# Tuning a helical minibinder against Fluviicola ArsR

The surface this binder covers on the regulatory protein ArsR from Fluviicola spans two helices, the loop between them and a neighbouring pair of strands. It mixes glutamates with aromatic side chains, and the 81-residue minibinder lays two of its own helices across it.

Target: MGAIKFANYPQTQIRKSDVARAVSVPARITILKEIIAEGRTNGLYLTEVLRLSQPTIHHHLMVLKSSGLIKGDYFEESYFWYLNSECENELNAISWFLED

Starting binder: SRLRRLLRRLAELIRRLGRVIRIGLRELAEAIAAGSEEESEEKRERRKAYIRGLIELYGEMIENTIRRIKETIKEIIEALQ

A model of the two together, with the target as the first chain:
């Protein structure tokens, strides 16, 4: 019986795993670099920059959001994405992936 | 060398500025063009709010990029002294 995926791991290990998953795909590394450079962005801008479909960009943004590294919110009727201000330690931990 | 690295960074920032402006103007033009005289007052106000949000976002992106260009130029000047 494949019950391994129901194991209870410490929250710190789950958190680290989520952050590791976030940087396991080149597109998500690129998105993070764009957000760091600009402060915030929107999905259409990223679609143009990465030349990926809107659904693909949205998927990557949702993975990054579920990892806790980024947040999304409205300003007026425009939706934007930005770094989670509480993730400095996580960003330091993945800094090698974000360096040129 | 440090100077070569700084010049490469400056060129990249200038390319980024152009990209942000081009894409931002395209999004703004599309949002403005989406309007019609037949749209409801509610839809028109939502579209205006969306346009204000785009202006805020791209304005901030431009400002950040210009700030980094200025910082890089200062470093280049320091490297030449």
């Amino acid at each position: 019986m494949g019950a391994i995926k129901f194991a209870n791991y410490p929250q710190t290990q789950i958190r680290k795993s989520d952050v590791a998953r976030a940087v396991s795909v080149p597109a998500r590394i690129t998105i993070l670099k764009e957000i760091i450079a600009e402060g915030r962005t929107n999905g259409l801008y990223l679609t143009e920059v990465l030349r990926l479909s809107q659904p693909t960009i949205h998927h990557h943004l949702m993975v990054l959001k579920s990892s806790g590294l980024i947040k999304g919110d409205y300003f007026e009727e425009s939706y934007f994405w930005y770094l989670n201000s509480e993730c400095e330690n996580e960003l330091n931990a993945i800094s090698w992936f974000l360096e040129d | 060398s440090r100077l070569r690295r700084l010049l490469r960074r400056l060129a990249e920032l200038i390319r980024r500025l152009g990209r942000v402006i081009r894409i931002g103007l395209r999004e703004l033009a599309e949002a403005i063009a989406a309007g019609s005289e037949e749209e409801s007052e509610e839809k028109r106000e939502r579209r205006k709010a969306y346009i204000r949000g785009l202006i805020e976002l791209y304005g901030e992106m431009i400002e950040n990029t210009i700030r980094r260009i200025k910082e890089t130029i200062k470093e280049i000047i320091e490297a030449l002294q």

Nothing here is measured in a lab: the structures are computer predictions, and so is the verdict on each mutation. Every mutant changes one binder residue in the incumbent, the best design so far.

## 1. p.Tyr50Leu

Q: Where does p.Tyr50Leu land relative to the incumbent?

A: Below it, in the prediction. Tyr50, on the binder's second helix, rests against target Glu77 and Ser78. Leucine reaches the same pair, so the contacts alone do not explain the drop. A flat ring may fit this turn better than a branched side chain.

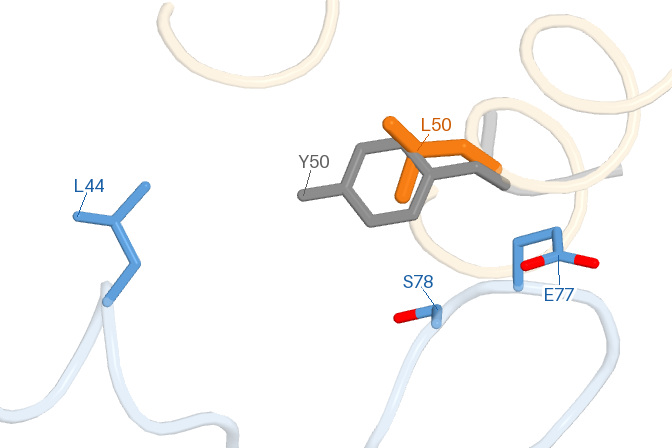
The p.Tyr50Leu site near target Glu77 and Ser78, with the old side chain gray, the new one orange and target residues blue. In every panel, a dashed line is a polar contact in that particular model; some don't hold up in repeat predictions, and the text doesn't count them.

## 2. p.Glu27Arg

Q: Should p.Glu27Arg bind worse than the incumbent?

A: Yes, it is predicted to. On the first helix, Glu27 hydrogen-bonds to target Asn42 and touches Leu44. Arginine keeps Leu44 but trades the hydrogen bond for a salt bridge to target Glu48. Binder Arg26 already pairs with that glutamate, which may make a second partner poor compensation.

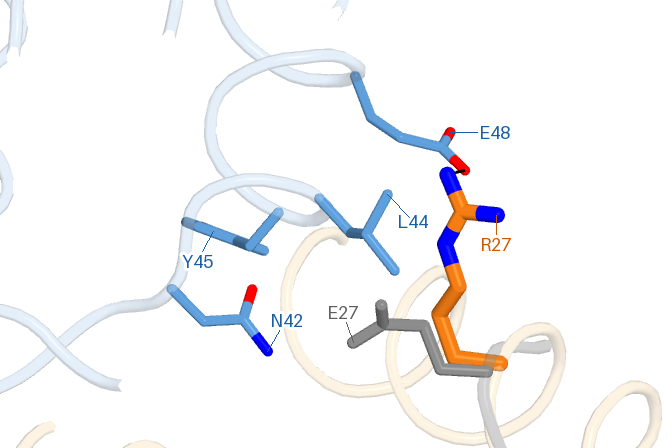
The p.Glu27Arg site with target Asn42, Leu44 and Glu48.

## 3. p.Leu57Val

Q: Does p.Leu57Val weaken predicted binding?

A: Yes, it does. Leu57, on the second helix, lies along the target loop formed by Arg40, Thr41 and Asn42. The shorter valine retains only Thr41 of these and picks up target Phe80. Leucine's extra reach seems to cover the loop better.

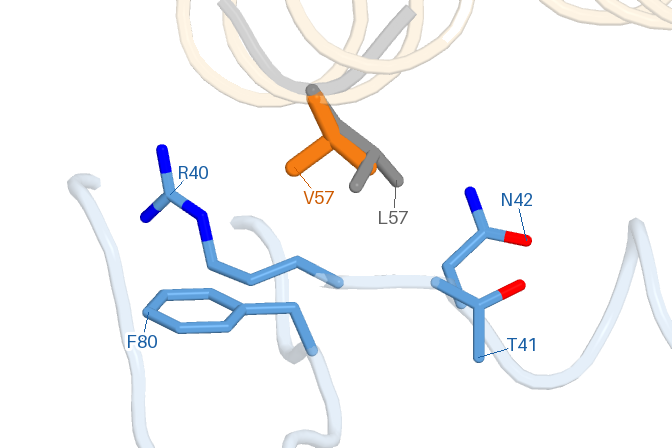
The p.Leu57Val site with target Arg40, Thr41, Asn42 and Phe80.

## 4. p.Arg52Ala

Q: Suppose p.Arg52Ala were present. Would this be a poorer binder?

A: Yes, a poorer one is expected. Arg52 extends from the second helix to lie against target Glu76 and form a salt bridge with it. Alanine has neither the length nor the charge and makes no lasting target contact, which probably accounts for the loss.

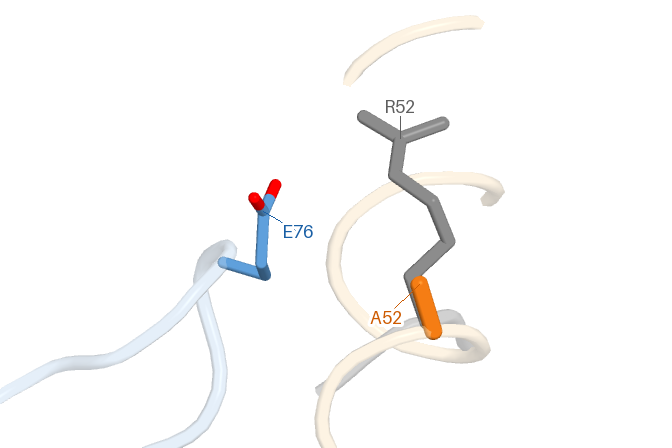
The p.Arg52Ala site with target Glu76.

## 5. p.Ile23Leu

Q: Is p.Ile23Leu affinity-enhancing, affinity-reducing or affinity-neutral?

A: Strongly affinity-reducing, by prediction. Ile23, on the first helix, nestles against target Tyr45 and Glu48. With leucine, the binder cannot be placed reliably, so there are no new contacts to inspect. The two residues are isomers, which suggests that the position of the branch matters here.

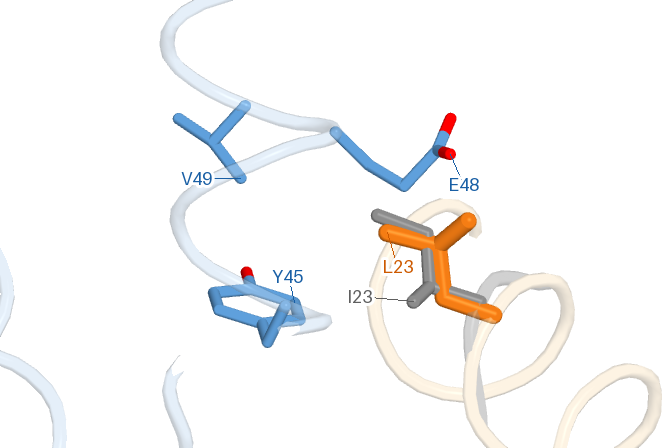
The p.Ile23Leu site with target Tyr45, Glu48 and Val49.

## 6. p.Met61Trp

Q: What does p.Met61Trp do to the interaction?

A: It greatly loosens the modelled interaction. Met61 reaches from the second helix to target Glu38 and Tyr45, while the tryptophan mutant yields no trustworthy arrangement of the complex. A rigid double ring is plausibly too bulky for a space that flexible methionine can fill.

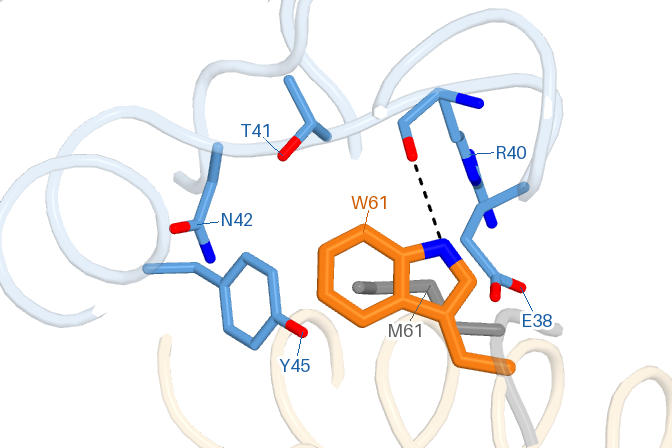
The p.Met61Trp site with target Glu38, Arg40, Thr41 and Tyr45.

## 7. p.Arg68Trp

Q: How does p.Arg68Trp compare with the incumbent?

A: It falls below it in the prediction. Arg68, further along the second helix, touches target Ala37 and hydrogen-bonds to its backbone. Tryptophan keeps the touch but loses the bond. Other contacts shift as well, including the loss of binder Arg19's packing against target Val49, so the missing bond may be only part of the cause.

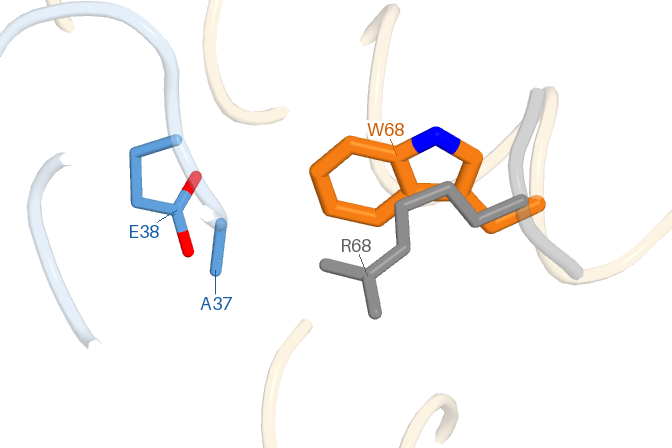
The p.Arg68Trp site with target Ala37 and Glu38.

## 8. p.Arg19Ile

Q: Would p.Arg19Ile be expected to bind worse than the incumbent?

A: Yes, worse is the prediction. From the first helix, Arg19 forms a salt bridge with target Glu34, hydrogen-bonds to Tyr45 and touches Val49. Isoleucine sits against Tyr45, Glu48 and Val49 but makes neither polar link, and binder Arg16 loses hold of target Glu38. Hydrophobic packing apparently cannot replace a polar group here.

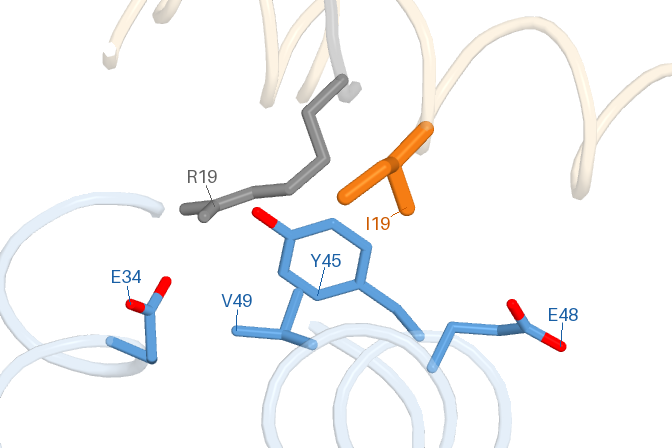
The p.Arg19Ile site with target Glu34, Tyr45, Glu48 and Val49.

## 9. p.Val20Ala

Q: Does p.Val20Ala weaken binding in the model?

A: Yes, predicted binding weakens. Val20, on the first helix, presses against target Tyr45, which alanine only grazes. Binder Arg16 also stops packing against target Glu38. Removing two methyl groups probably leaves a gap beside the tyrosine ring.

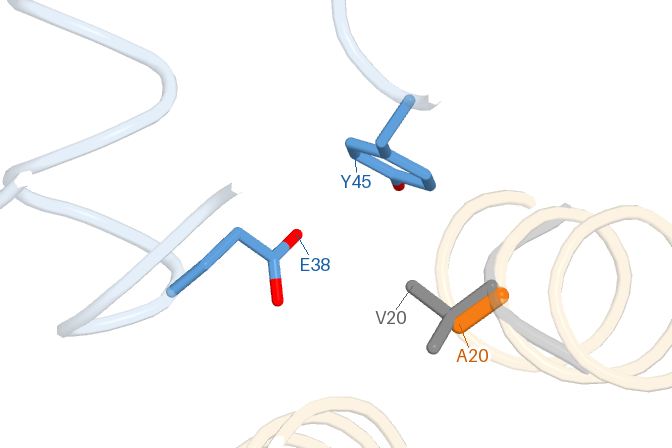
The p.Val20Ala site with target Glu38 and Tyr45.

## 10. p.Gly53Arg

Q: With p.Gly53Arg in place, would the binder be poorer?

A: No, it is predicted to be about as good, and the incumbent stays. Gly53, on the second helix, just brushes target Phe75, Glu76 and Ser78. Arginine adds packing against target Phe75 and Phe80 and a salt bridge to Asp73, but approaches the like-charged Arg40. Neighbouring contacts reshuffle, and the gains and costs seem to cancel.

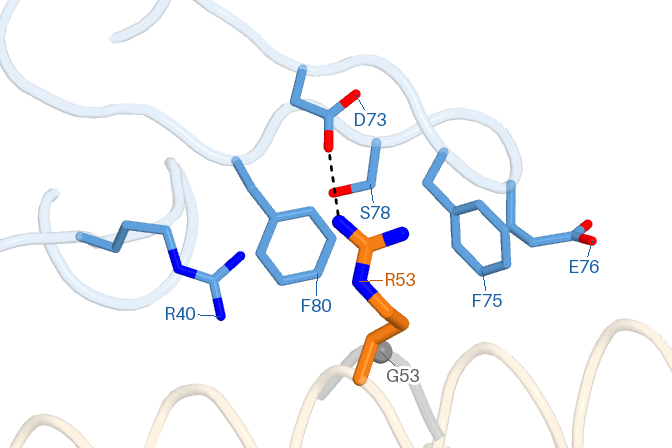
The p.Gly53Arg site with target Arg40, Asp73, Phe75 and Phe80.

## 11. p.Arg19Gln

Q: Does p.Arg19Gln count as affinity-enhancing, affinity-reducing or affinity-neutral?

A: Affinity-neutral, as computed, so it is not carried forward. Glutamine gives up the salt bridge to target Glu34 but preserves the hydrogen bond to Tyr45 and the contact with Val49. Set beside the isoleucine mutant, this suggests that the hydrogen bond matters more than the charge.

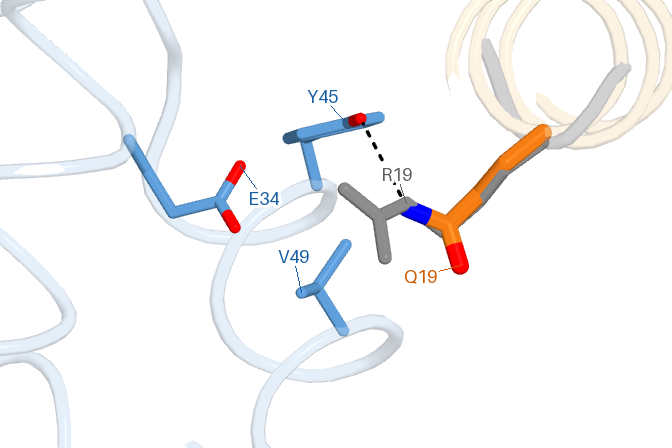
The p.Arg19Gln site with target Glu34, Tyr45 and Val49.

## 12. p.Tyr58Trp

Q: What effect does p.Tyr58Trp have on the interaction?

A: It loosens the predicted interaction. Tyr58, on the second helix, is another binder residue leaning on target Tyr45. Tryptophan, although larger, finds no stable contact with the target. Its broader ring may be unable to take up the same position.

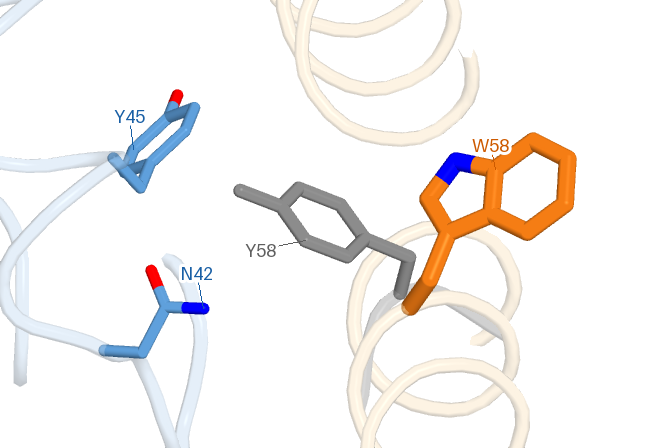
The p.Tyr58Trp site with target Asn42 and Tyr45.

## 13. p.Tyr50His

Q: Where does p.Tyr50His stand against the incumbent?

A: On par in the prediction, so tyrosine stays. Histidine keeps the packing against target Glu77 and Ser78 and adds hydrogen bonds to both, while binder Arg16 and Glu60 each lose a packing contact. Histidine holds up where leucine does not, which fits a preference for a flat ring with a polar group.

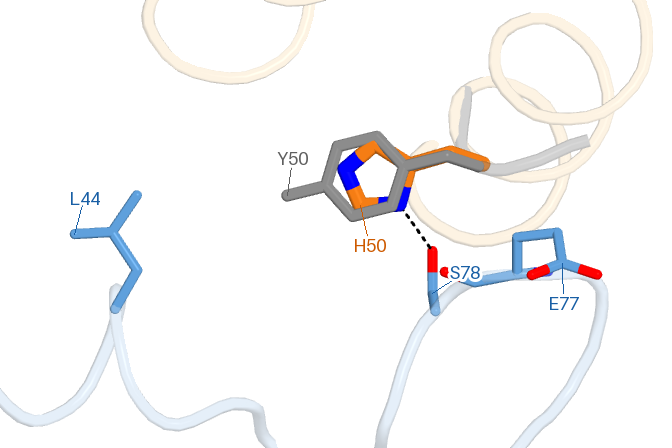
The p.Tyr50His site with target Glu77 and Ser78.

## 14. p.Arg16Leu

Q: Should we expect p.Arg16Leu to bind worse than the incumbent?

A: Yes, far worse, according to the model. Arg16, on the first helix, forms salt bridges with both target Glu34 and Glu38. Leucine can make neither, and the mutant has no dependable predicted placement. That double pairing likely helps anchor the helix.

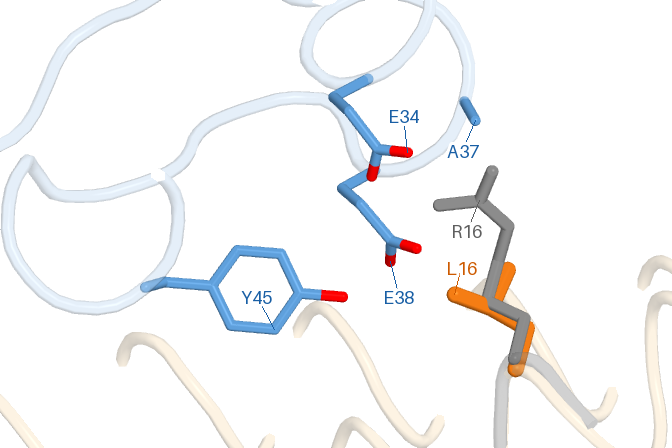
The p.Arg16Leu mutant laid onto the earlier design's pose, with target Glu34, Ala37, Glu38 and Tyr45.

## 15. p.Glu30Arg

Q: Is binding weakened by p.Glu30Arg?

A: No, it is predicted to strengthen, and this mutant becomes the incumbent. Neither glutamate nor arginine at this first-helix position touches the target consistently, so contacts offer no explanation. The reversed charge might suit the glutamate-rich surface from a distance, or it might steady the binder itself.

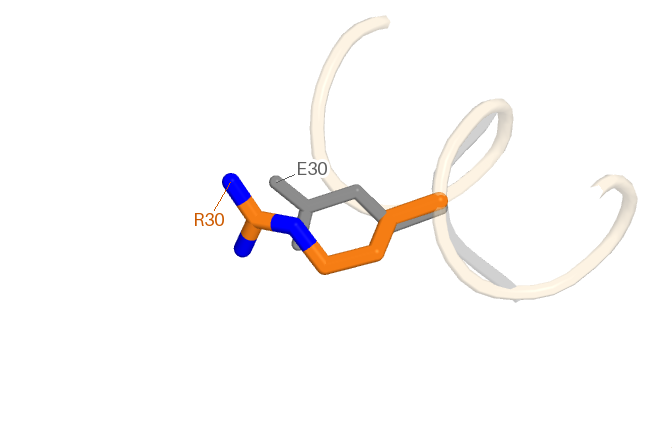
The p.Glu30Arg site, with no target residue close enough to be drawn.

## 16. p.Glu60Lys

Q: Suppose p.Glu60Lys joins Arg30. Would the binder become poorer?

A: No, a better one is predicted, and it takes over as the incumbent. Glu60, on the second helix, lies against target Arg40 and forms a salt bridge with it. Lysine keeps only the packing. Meanwhile, binder Arg19 gains a salt bridge to target Glu38, Val20 gains contact with Glu38, and Met61 reaches Arg40, although Asn64 loses its hydrogen bond to the Glu38 backbone. This resettling may outweigh the lost charge pair.

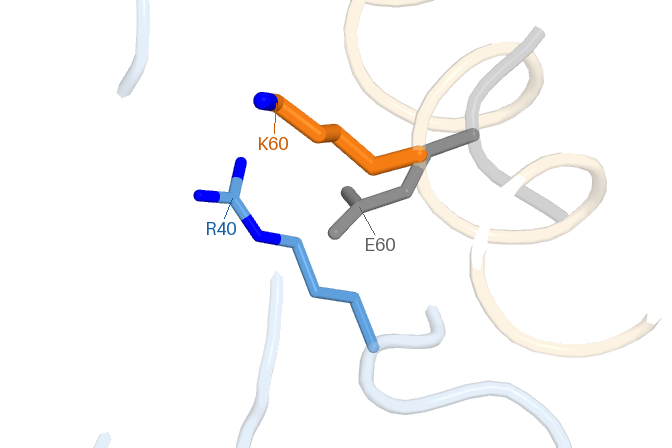
The p.Glu60Lys site with target Arg40.

## 17. p.Met61Ser

Q: Which category fits p.Met61Ser: affinity-enhancing, affinity-reducing or affinity-neutral?

A: Sharply affinity-reducing, in the model. In the incumbent, Met61 touches target Glu38, Arg40, Thr41 and Tyr45. Serine offers only a hydrogen bond to Glu38, and binder Arg19 and Val20 lose their links to that residue. Given the tryptophan result, the site seems to need filling without overcrowding.

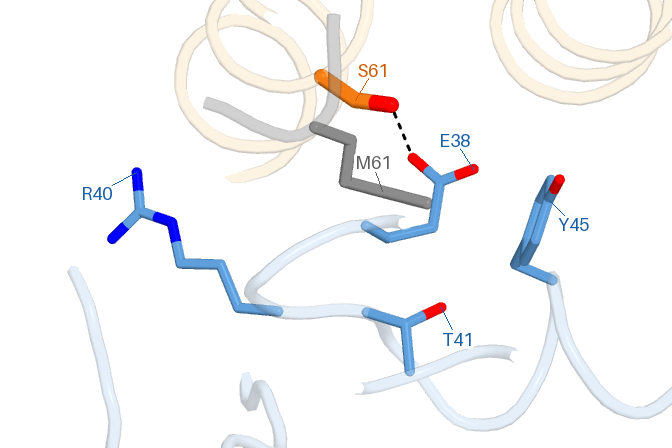
The p.Met61Ser site with target Glu38, Arg40, Thr41 and Tyr45.

## 18. p.Lys60Asp

Q: What happens to the interaction with p.Lys60Asp?

A: It is predicted to loosen greatly. Aspartate touches target Arg40 as lysine does and restores a salt bridge to it, and binder Glu56 adds another. However, binder Arg19 and Val20 lose the contacts with target Glu38 that arrived with lysine. Both acids tried here trail lysine, suggesting that the fit around Glu38 is worth more than pairing with Arg40.

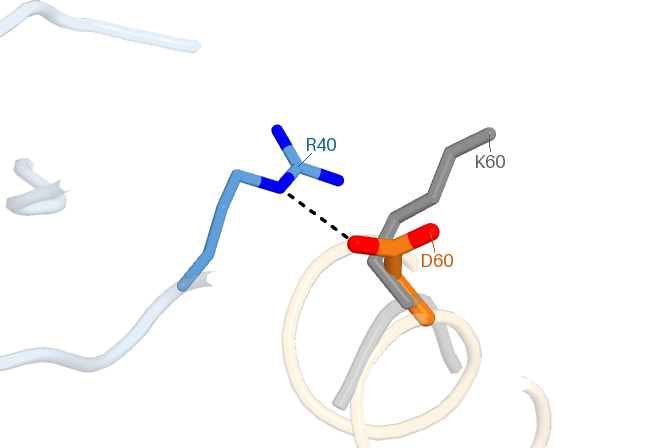
The p.Lys60Asp site with target Arg40.

## The best design

The overall best carries p.Glu30Arg and p.Glu60Lys. It is predicted to bind far better than the starting design, with a confidently modelled interface.

Final binder: SRLRRLLRRLAELIRRLGRVIRIGLRELARAIAAGSEEESEEKRERRKAYIRGLIELYGKMIENTIRRIKETIKEIIEALQ

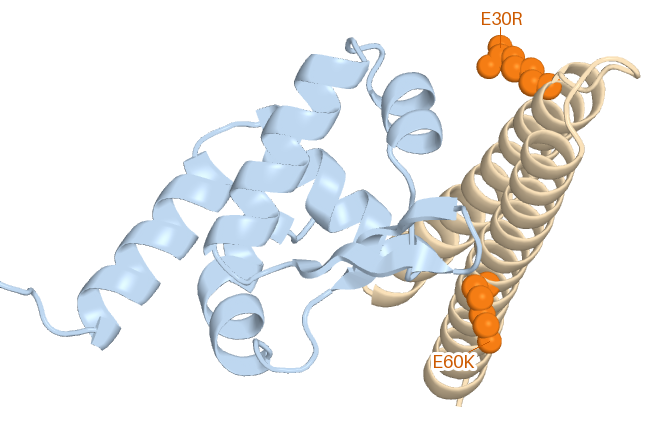
The final complex, with the target pale blue, the binder pale orange and the side chains changed by p.Glu30Arg and p.Glu60Lys as orange spheres.

## What this target wants

The predictions favor a close hydrophobic fit around target Tyr45, supplied by binder Val20, Ile23, Tyr58 and Met61, with Leu57 covering the adjacent loop. Smaller, larger and differently branched replacements all fare worse in this group, most severely at positions 23 and 61.

Around that core, they favor specific polar partners: Arg16 for target Glu34 and Glu38, Arg52 for Glu76, Glu27 for Asn42, and arginine over tryptophan at position 68 beside Ala37. Binder position 19 does best with a long side chain that can hydrogen-bond to target Tyr45, and position 50 with a polar aromatic ring against Glu77 and Ser78.

Finally, the predictions favor positive charge at binder positions 30 and 60, though arginine costs ground at 27 and gains none at 53. They argue against an acid at 60, even when it pairs with target Arg40, and against adding a salt bridge at the expense of the surrounding fit.